# Fitting a nanobody to a basic strand edge on TonB

This site on the alphaproteobacterial protein TonB poses a mixed chemical problem. Lysines and arginines carry positive charges on flexible hydrocarbon stems, while nearby lie a nonpolar patch and a strand edge with backbone groups free to hydrogen bond. A binder must accommodate all three. Every structure and effect on binding described here is computed rather than measured.

Target sequence: MMVCAGMVMAAGPMLAAPAAFAGDAGLVAKKRVAPVYPRGAERRKIEGHVVVTYNVNTDGSVSDVAVAEAVPEGVFDDAAVKAVSKWKYKPIESPVKGARAKIGFKLQS

Starting nanobody: QVQLVESGGGLVQAGGSLRLSCAASGYTSSISQMGWFRQAPGKEREGVAAMEWSDGETLYADSVKGRFTISRDKGKNTVYLQMDSLKPEDTATYYCAAFVEGAGGEFQYQWGQGTQVTVSS

A model of the two together, with the target as the first chain:
Amino acid sequence: MMVCAGMVMAAGPMLAAPAAFAGDAGLVAKKRVAPVYPRGAERRKIEGHVVVTYNVNTDGSVSDVAVAEAVPEGVFDDAAVKAVSKWKYKPIESPVKGARAKIGFKLQS
Amino acid sequence: QVQLVESGGGLVQAGGSLRLSCAASGYTSSISQMGWFRQAPGKEREGVAAMEWSDGETLYADSVKGRFTISRDKGKNTVYLQMDSLKPEDTATYYCAAFVEGAGGEFQYQWGQGTQVTVSS
């Protein structure tokens, strides 16, 4: 009957739920518009990336696109936001908040 | 990882036509868009035409609208560029490009080696 006290610690670890992943599970892309490489950056051979966050509405449309990281800052931000704002997903039963995408800008594969 | 192979470039007289092809291989299920860019000597690379891979929607640069047509064979992961009424200013290296989701969830362009189109007057 030692187990009773051990229950143990009200089984504190058993009460802790594992951290759930962010709300991107179950999203199926319908359309992903590519960003336009900024002409000034292309001319100067600048490469980089942008990480954006966004929400997916129940109809699959994207809203509230924001820049979480931009390298270099101020170069690719607008191109990434414009593209992701046009992304579409298959409809979902409840909105997804805080989905993320990293968009790379490279001149040669 | 997507590999792109262009073909169909060449020398043509002004007013003539060429058809470019670009076949994609590798992890082609990651393709979101395919299209064509071009770069003339001393100029910046510019977008020419693109096709959204999910629904086939097309986009064109103003300079080629009405003269160039992008099309595809989705089963072969191949995109085509029909270039009609060619002008000397269309002379450039034409690159196929695909916008893809890579390992780790990063989206980026993958590029072909390019094919030369030369339009003589």

Numbering is sequential along each chain and follows no antibody convention. In the starting model, the binder's CDR3 pairs with the target strand from Lys102 to Gly104, CDR2 meets target Lys30 and Lys31, and the framework reaches a helix and the target's C-terminal tail. Each variant is made from the running best, initially this design.

## Aspartate 55 to threonine

Consider aspartate 55 to threonine, in CDR2. Relative to the running best, predicted affinity is lowered. The aspartate only grazes target Lys31, and the variant cannot be placed reliably, so contacts explain little. Losing a negative charge near a lysine may contribute. Asp55 stays.

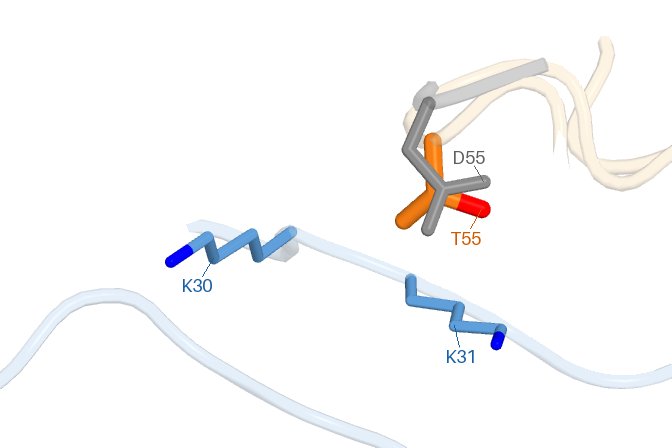
Aspartate 55 to threonine, overlaid on the earlier pose, with the old side chain gray, the new one orange and target Lys30 and Lys31 blue. In every panel, a dashed line is a polar contact in that particular model; only those that persist from model to model count as bonds in the text.

## Tyrosine 109 to arginine

The affinity of the tyrosine 109 to arginine variant is estimated to be close to that of the running best. This CDR3 tyrosine rests against target Ala34 and hydrogen bonds to the backbone of Pro35. The arginine's placement is uncertain, leaving the tolerance unexplained. Tyr109 is retained.

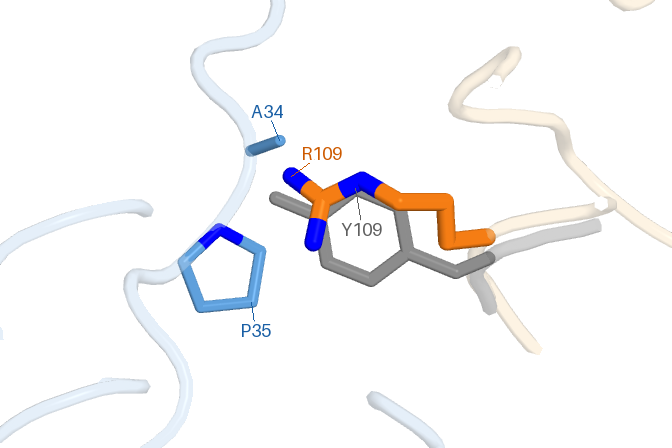
Tyrosine 109 to arginine, beside target Ala34 and Pro35.

## Serine 32 to alanine, glutamate 57 to tyrosine, phenylalanine 99 to tyrosine

With serine 32 changed to alanine and both glutamate 57 and phenylalanine 99 to tyrosine, the binder is predicted to underperform the running best. Beforehand, Ser32 in CDR1 brushes target Arg32, Glu57 in CDR2 forms a salt bridge with target Lys31, and Phe99 in CDR3 covers target Ala34 and Pro35. No dependable pose emerges, and the loss cannot be assigned to one edit. All are dropped.

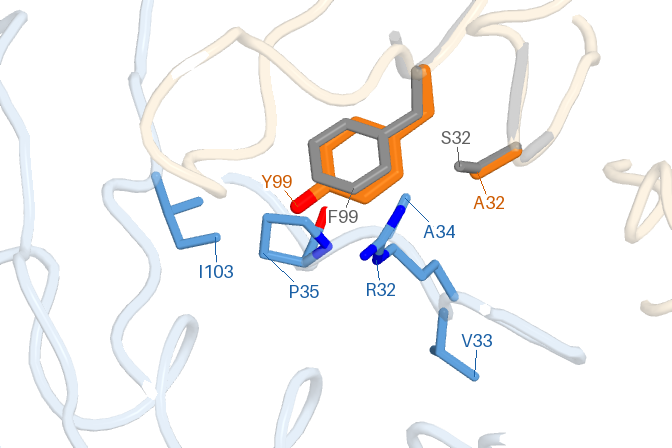
Phenylalanine 99 to tyrosine and serine 32 to alanine, overlaid on the earlier pose near target Arg32 to Pro35.

## Glutamate 57 to glutamine, phenylalanine 107 to tyrosine, tyrosine 109 to tryptophan

For the variant combining glutamate 57 to glutamine, phenylalanine 107 to tyrosine and tyrosine 109 to tryptophan, predicted binding deteriorates. Phe107 in CDR3 lies against target Arg32, Trp87, Ala101 and Ile103. The edits enlarge this ring and the one beside target Ala34, while removing a charge that pairs with target Lys31. Any of these could matter, and the new geometry is unresolved. None is kept.

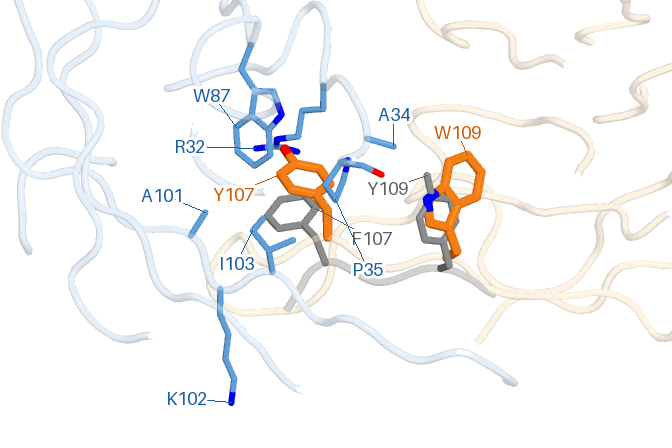
Phenylalanine 107 to tyrosine and tyrosine 109 to tryptophan, overlaid on the earlier pose near target Ala34, Pro35, Trp87 and Ile103.

## Glutamate 101 to leucine

For binding to the target, glutamate 101 to leucine is predicted to be harmful. This CDR3 carboxylate forms a salt bridge with target Arg32. Although the variant has no trustworthy pose, leucine cannot supply that charge, which plausibly accounts for the loss. Glu101 stays.

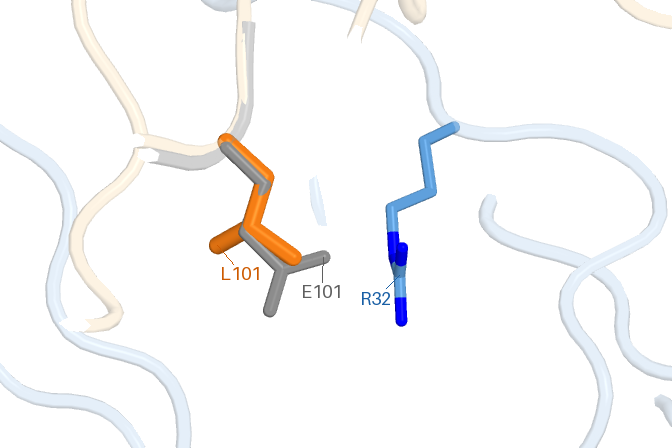
Glutamate 101 to leucine, overlaid on the earlier pose beside target Arg32.

## Phenylalanine 107 to glutamine

Consider phenylalanine 107 to glutamine. Computed affinity falls below that of the running best. Besides packing its ring, Phe107 makes backbone hydrogen bonds with the backbone of target Lys102 and Gly104. Glutamine could in principle keep those bonds, but its polar amide may suit target Trp87 and Ile103 poorly. The variant's contacts are uncertain, and it is set aside.

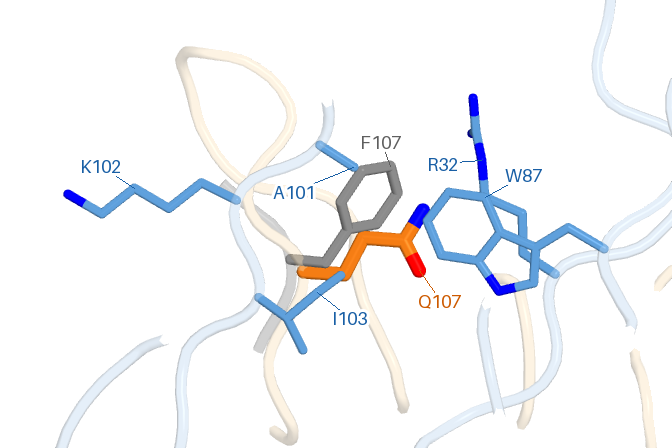
Phenylalanine 107 to glutamine, overlaid on the earlier pose near target Arg32, Trp87 and Ile103.

## Phenylalanine 107 to isoleucine

The affinity of the phenylalanine 107 to isoleucine variant is estimated to be lower than that of the running best. Isoleucine is nonpolar but shorter and branched, and no clear binding mode is found. In this design, hydrophobicity alone apparently cannot replace the ring's fit against target Trp87 and its neighbours. The edit is dropped.

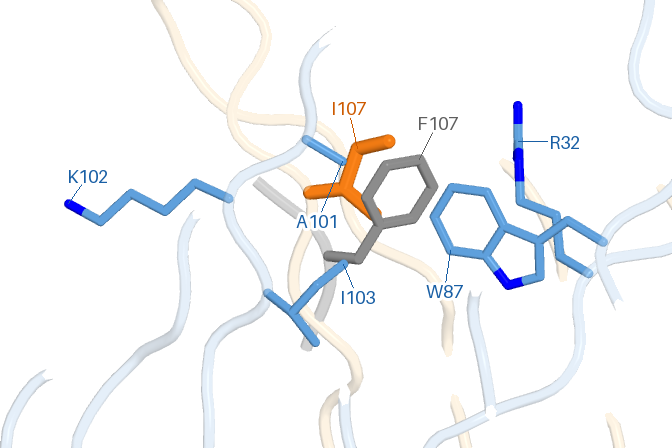
Phenylalanine 107 to isoleucine, beside target Arg32, Trp87 and Ala101 to Ile103.

## Serine 54 to isoleucine

With serine 54 to isoleucine in place, the binder is predicted to outbind the running best by a wide margin. The CDR2 serine hydrogen bonds to the backbone of target Lys30, whereas isoleucine leans against target Ala29. An exposed hydrogen bond competes with water, so burying nonpolar surface may be worth more here. This variant becomes the running best.

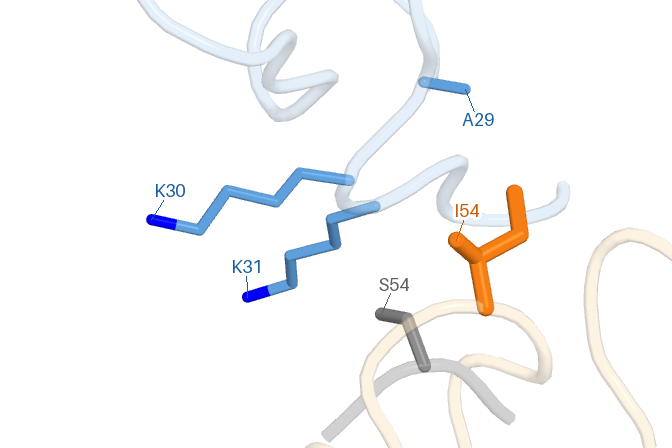
Serine 54 to isoleucine, beside target Ala29, Lys30 and Lys31.

## Phenylalanine 107 to valine

For the phenylalanine 107 to valine variant, modelled binding deteriorates sharply. Valine is probably too short to reach the surface that the ring covers on target Arg32, Trp87, Ala101 and Ile103, and this design seems to depend on that packing. No reliable pose is available to confirm this, and the running best is unchanged.

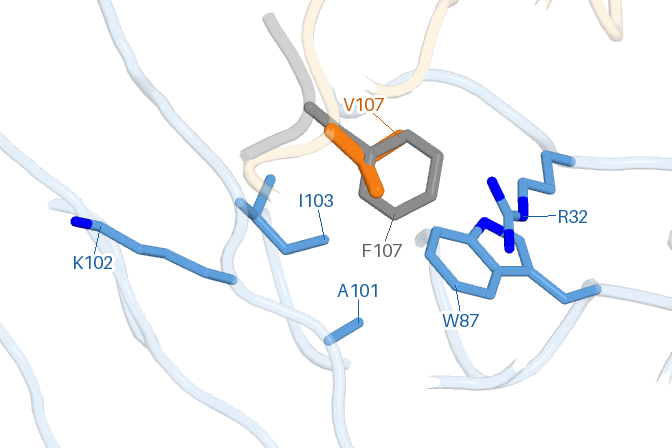
Phenylalanine 107 to valine, beside target Arg32, Trp87 and Ile103.

## Phenylalanine 99 to tyrosine

Phenylalanine 99 to tyrosine, now made alone, is predicted to harm binding. Phe99 in the running best touches target Val33, Ala34 and Pro35. Tyrosine keeps the latter two but loses Val33, and binder Glu52 loses a hydrogen bond to the backbone of target Arg32. The added hydroxyl may displace the ring on this nonpolar stretch. Phe99 stays.

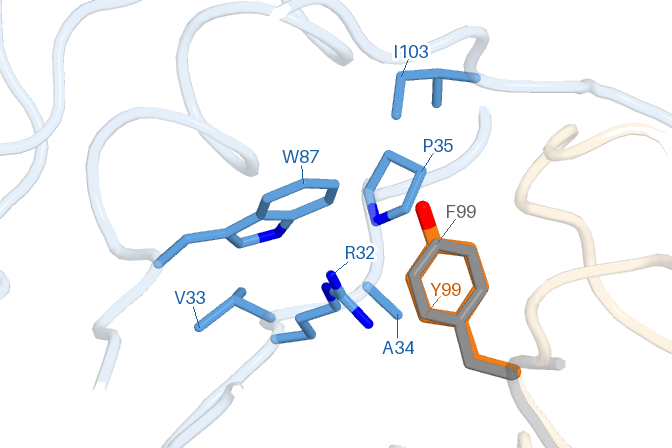
Phenylalanine 99 to tyrosine, with target Arg32 to Pro35, Trp87 and Ile103.

## Serine 32 to tyrosine

Consider serine 32 to tyrosine. Relative to the running best, predicted affinity is raised. Serine already touches target Arg32, and tyrosine adds a hydrogen bond while keeping that contact. The binder also shifts: its Phe99 reaches target Arg32 and its Trp111 backbone bonds to target Ser109, although its Glu52 loses the bond to the Arg32 backbone. Fuller enclosure of the arginine may explain the gain. Tyr32 is carried forward.

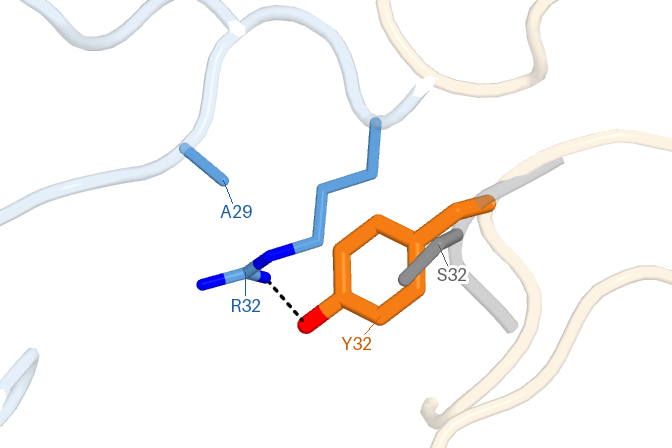
Serine 32 to tyrosine, beside target Ala29 and Arg32.

## Glutamate 52 to aspartate, phenylalanine 107 to valine, glutamine 108 to arginine

The variant combining glutamate 52 to aspartate, phenylalanine 107 to valine and glutamine 108 to arginine has an estimated affinity far higher than that of the running best. In CDR2, Asp52 adds a salt bridge to the existing contact with target Lys31. In CDR3, Val107 gives up the ring's packing but keeps the backbone pairing, and Arg108 touches target Lys106 as well as Gly104, where glutamine touches only the glycine.

The binder settles differently. Its framework Trp111 gains a hydrogen bond to the backbone of target Lys106 and contact with Leu107. Meanwhile, binder Glu106 loses salt bridges to target Lys102 and Lys106, and binder Glu44 leaves target Arg39.

Valine 107, very costly earlier, is thus accommodated alongside Tyr32, Asp52 and Arg108, perhaps because the shifted interface relies less on the ring. No single edit can be credited, and all three enter the running best.

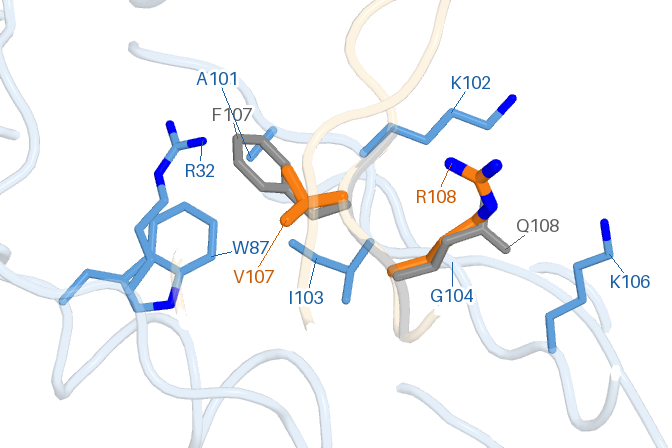
Phenylalanine 107 to valine and glutamine 108 to arginine, near target Trp87, Lys102 to Gly104 and Lys106.

## Aspartate 52 to glutamate

With aspartate 52 returned to glutamate, the binder is expected to match the running best. Glutamate still lies against target Lys31, but the salt bridges to it from binder positions 52 and 55 disappear. They therefore seem dispensable, suggesting that the preceding gain owes more to positions 107 and 108 together. Asp52 is retained.

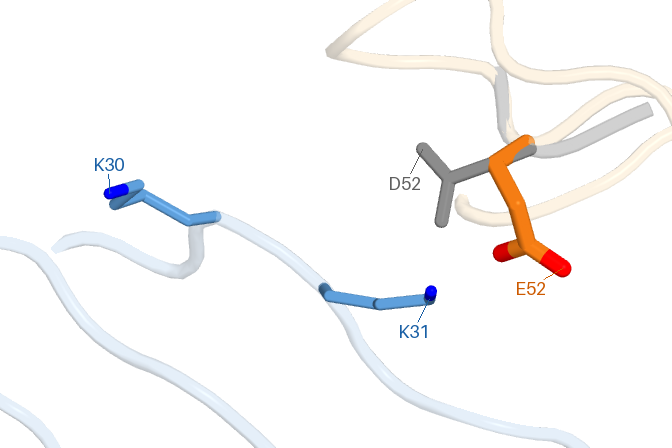
Aspartate 52 to glutamate, beside target Lys30 and Lys31.

## Tyrosine 32 to phenylalanine, glutamate 57 to isoleucine, phenylalanine 99 to threonine

For the variant with tyrosine 32 to phenylalanine, glutamate 57 to isoleucine and phenylalanine 99 to threonine, predicted binding deteriorates greatly. The edits remove the hydroxyl that bonds to target Arg32, a carboxylate paired with target Lys31, and the ring spanning target Arg32 to Pro35. The complex cannot be modelled with confidence, nor the individual costs separated. All are discarded.

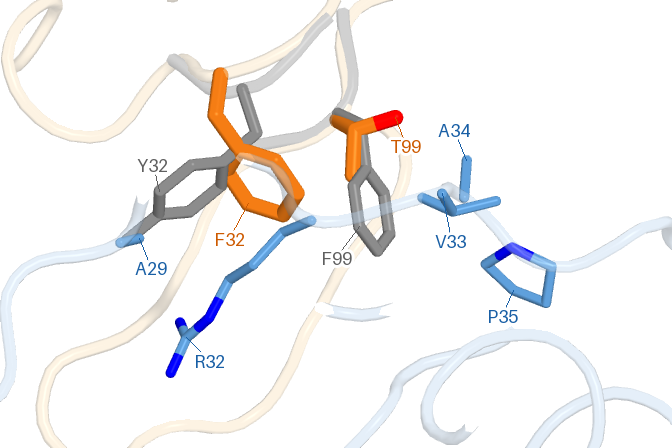
Phenylalanine 99 to threonine and tyrosine 32 to phenylalanine, overlaid on the earlier pose near target Ala29 and Arg32 to Pro35.

## Valine 107 to tryptophan

For binding to the target, valine 107 to tryptophan is predicted to be very harmful. Valine engages target Lys102 and Gly104 through its backbone. A bulky indole may crowd this pairing apart, although the variant's placement is too uncertain to show it. Val107 stays.

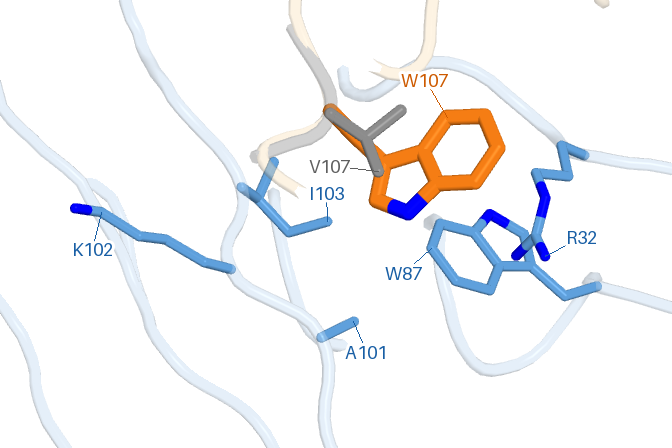
Valine 107 to tryptophan, beside target Arg32, Trp87 and Ala101 to Ile103.

## Aspartate 52 to tyrosine

Consider aspartate 52 to tyrosine. Relative to the running best, computed affinity is neither raised nor lowered. Tyrosine forfeits the salt bridge but rests against target Lys31 and Val33, while binder Gln33 gains a hydrogen bond to the backbone of target Ala34. The exchange appears roughly even, and Asp52 is kept.

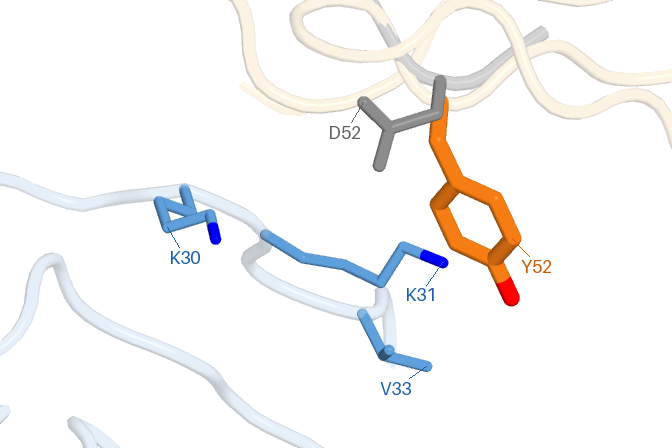
Aspartate 52 to tyrosine, beside target Lys30, Lys31 and Val33.

## The resulting design

The best design overall carries Tyr32, Asp52, Ile54, Val107 and Arg108. Its interface is modelled with confidence, and its predicted binding is far better than that of the starting nanobody.

Final sequence: QVQLVESGGGLVQAGGSLRLSCAASGYTSSIYQMGWFRQAPGKEREGVAAMDWIDGETLYADSVKGRFTISRDKGKNTVYLQMDSLKPEDTATYYCAAFVEGAGGEVRYQWGQGTQVTVSS

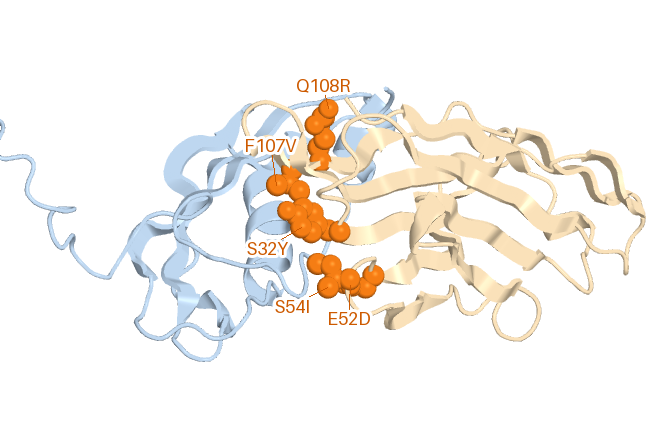
The final complex, with the target pale blue, the binder pale orange and side chains that differ from the start as orange spheres.

## What this target wants from a binder

Along the target loop from Ala29 to Pro35, the predictions favor nonpolar packing flanked by acids. On the binder, this means isoleucine at 54, phenylalanine at 99, and tyrosine at 32 with glutamate at 101 to engage target Arg32. Near target Lys31, aspartate is preferred to threonine at binder position 55, while position 52 accepts aspartate, glutamate or tyrosine. Binder Glu57 also pairs with that lysine, but is never tested alone.

At the target's strand and tail, the predictions favor backbone pairing through binder position 107, with Arg108 and Trp111 extending the contact. The side chain at 107 depends on context: phenylalanine is preferred in the earlier designs, and valine succeeds only in combination with other edits. The changes to avoid are glutamine or tryptophan at 107, a hydroxyl on the ring at 99, and a nonpolar replacement for the acid at 101.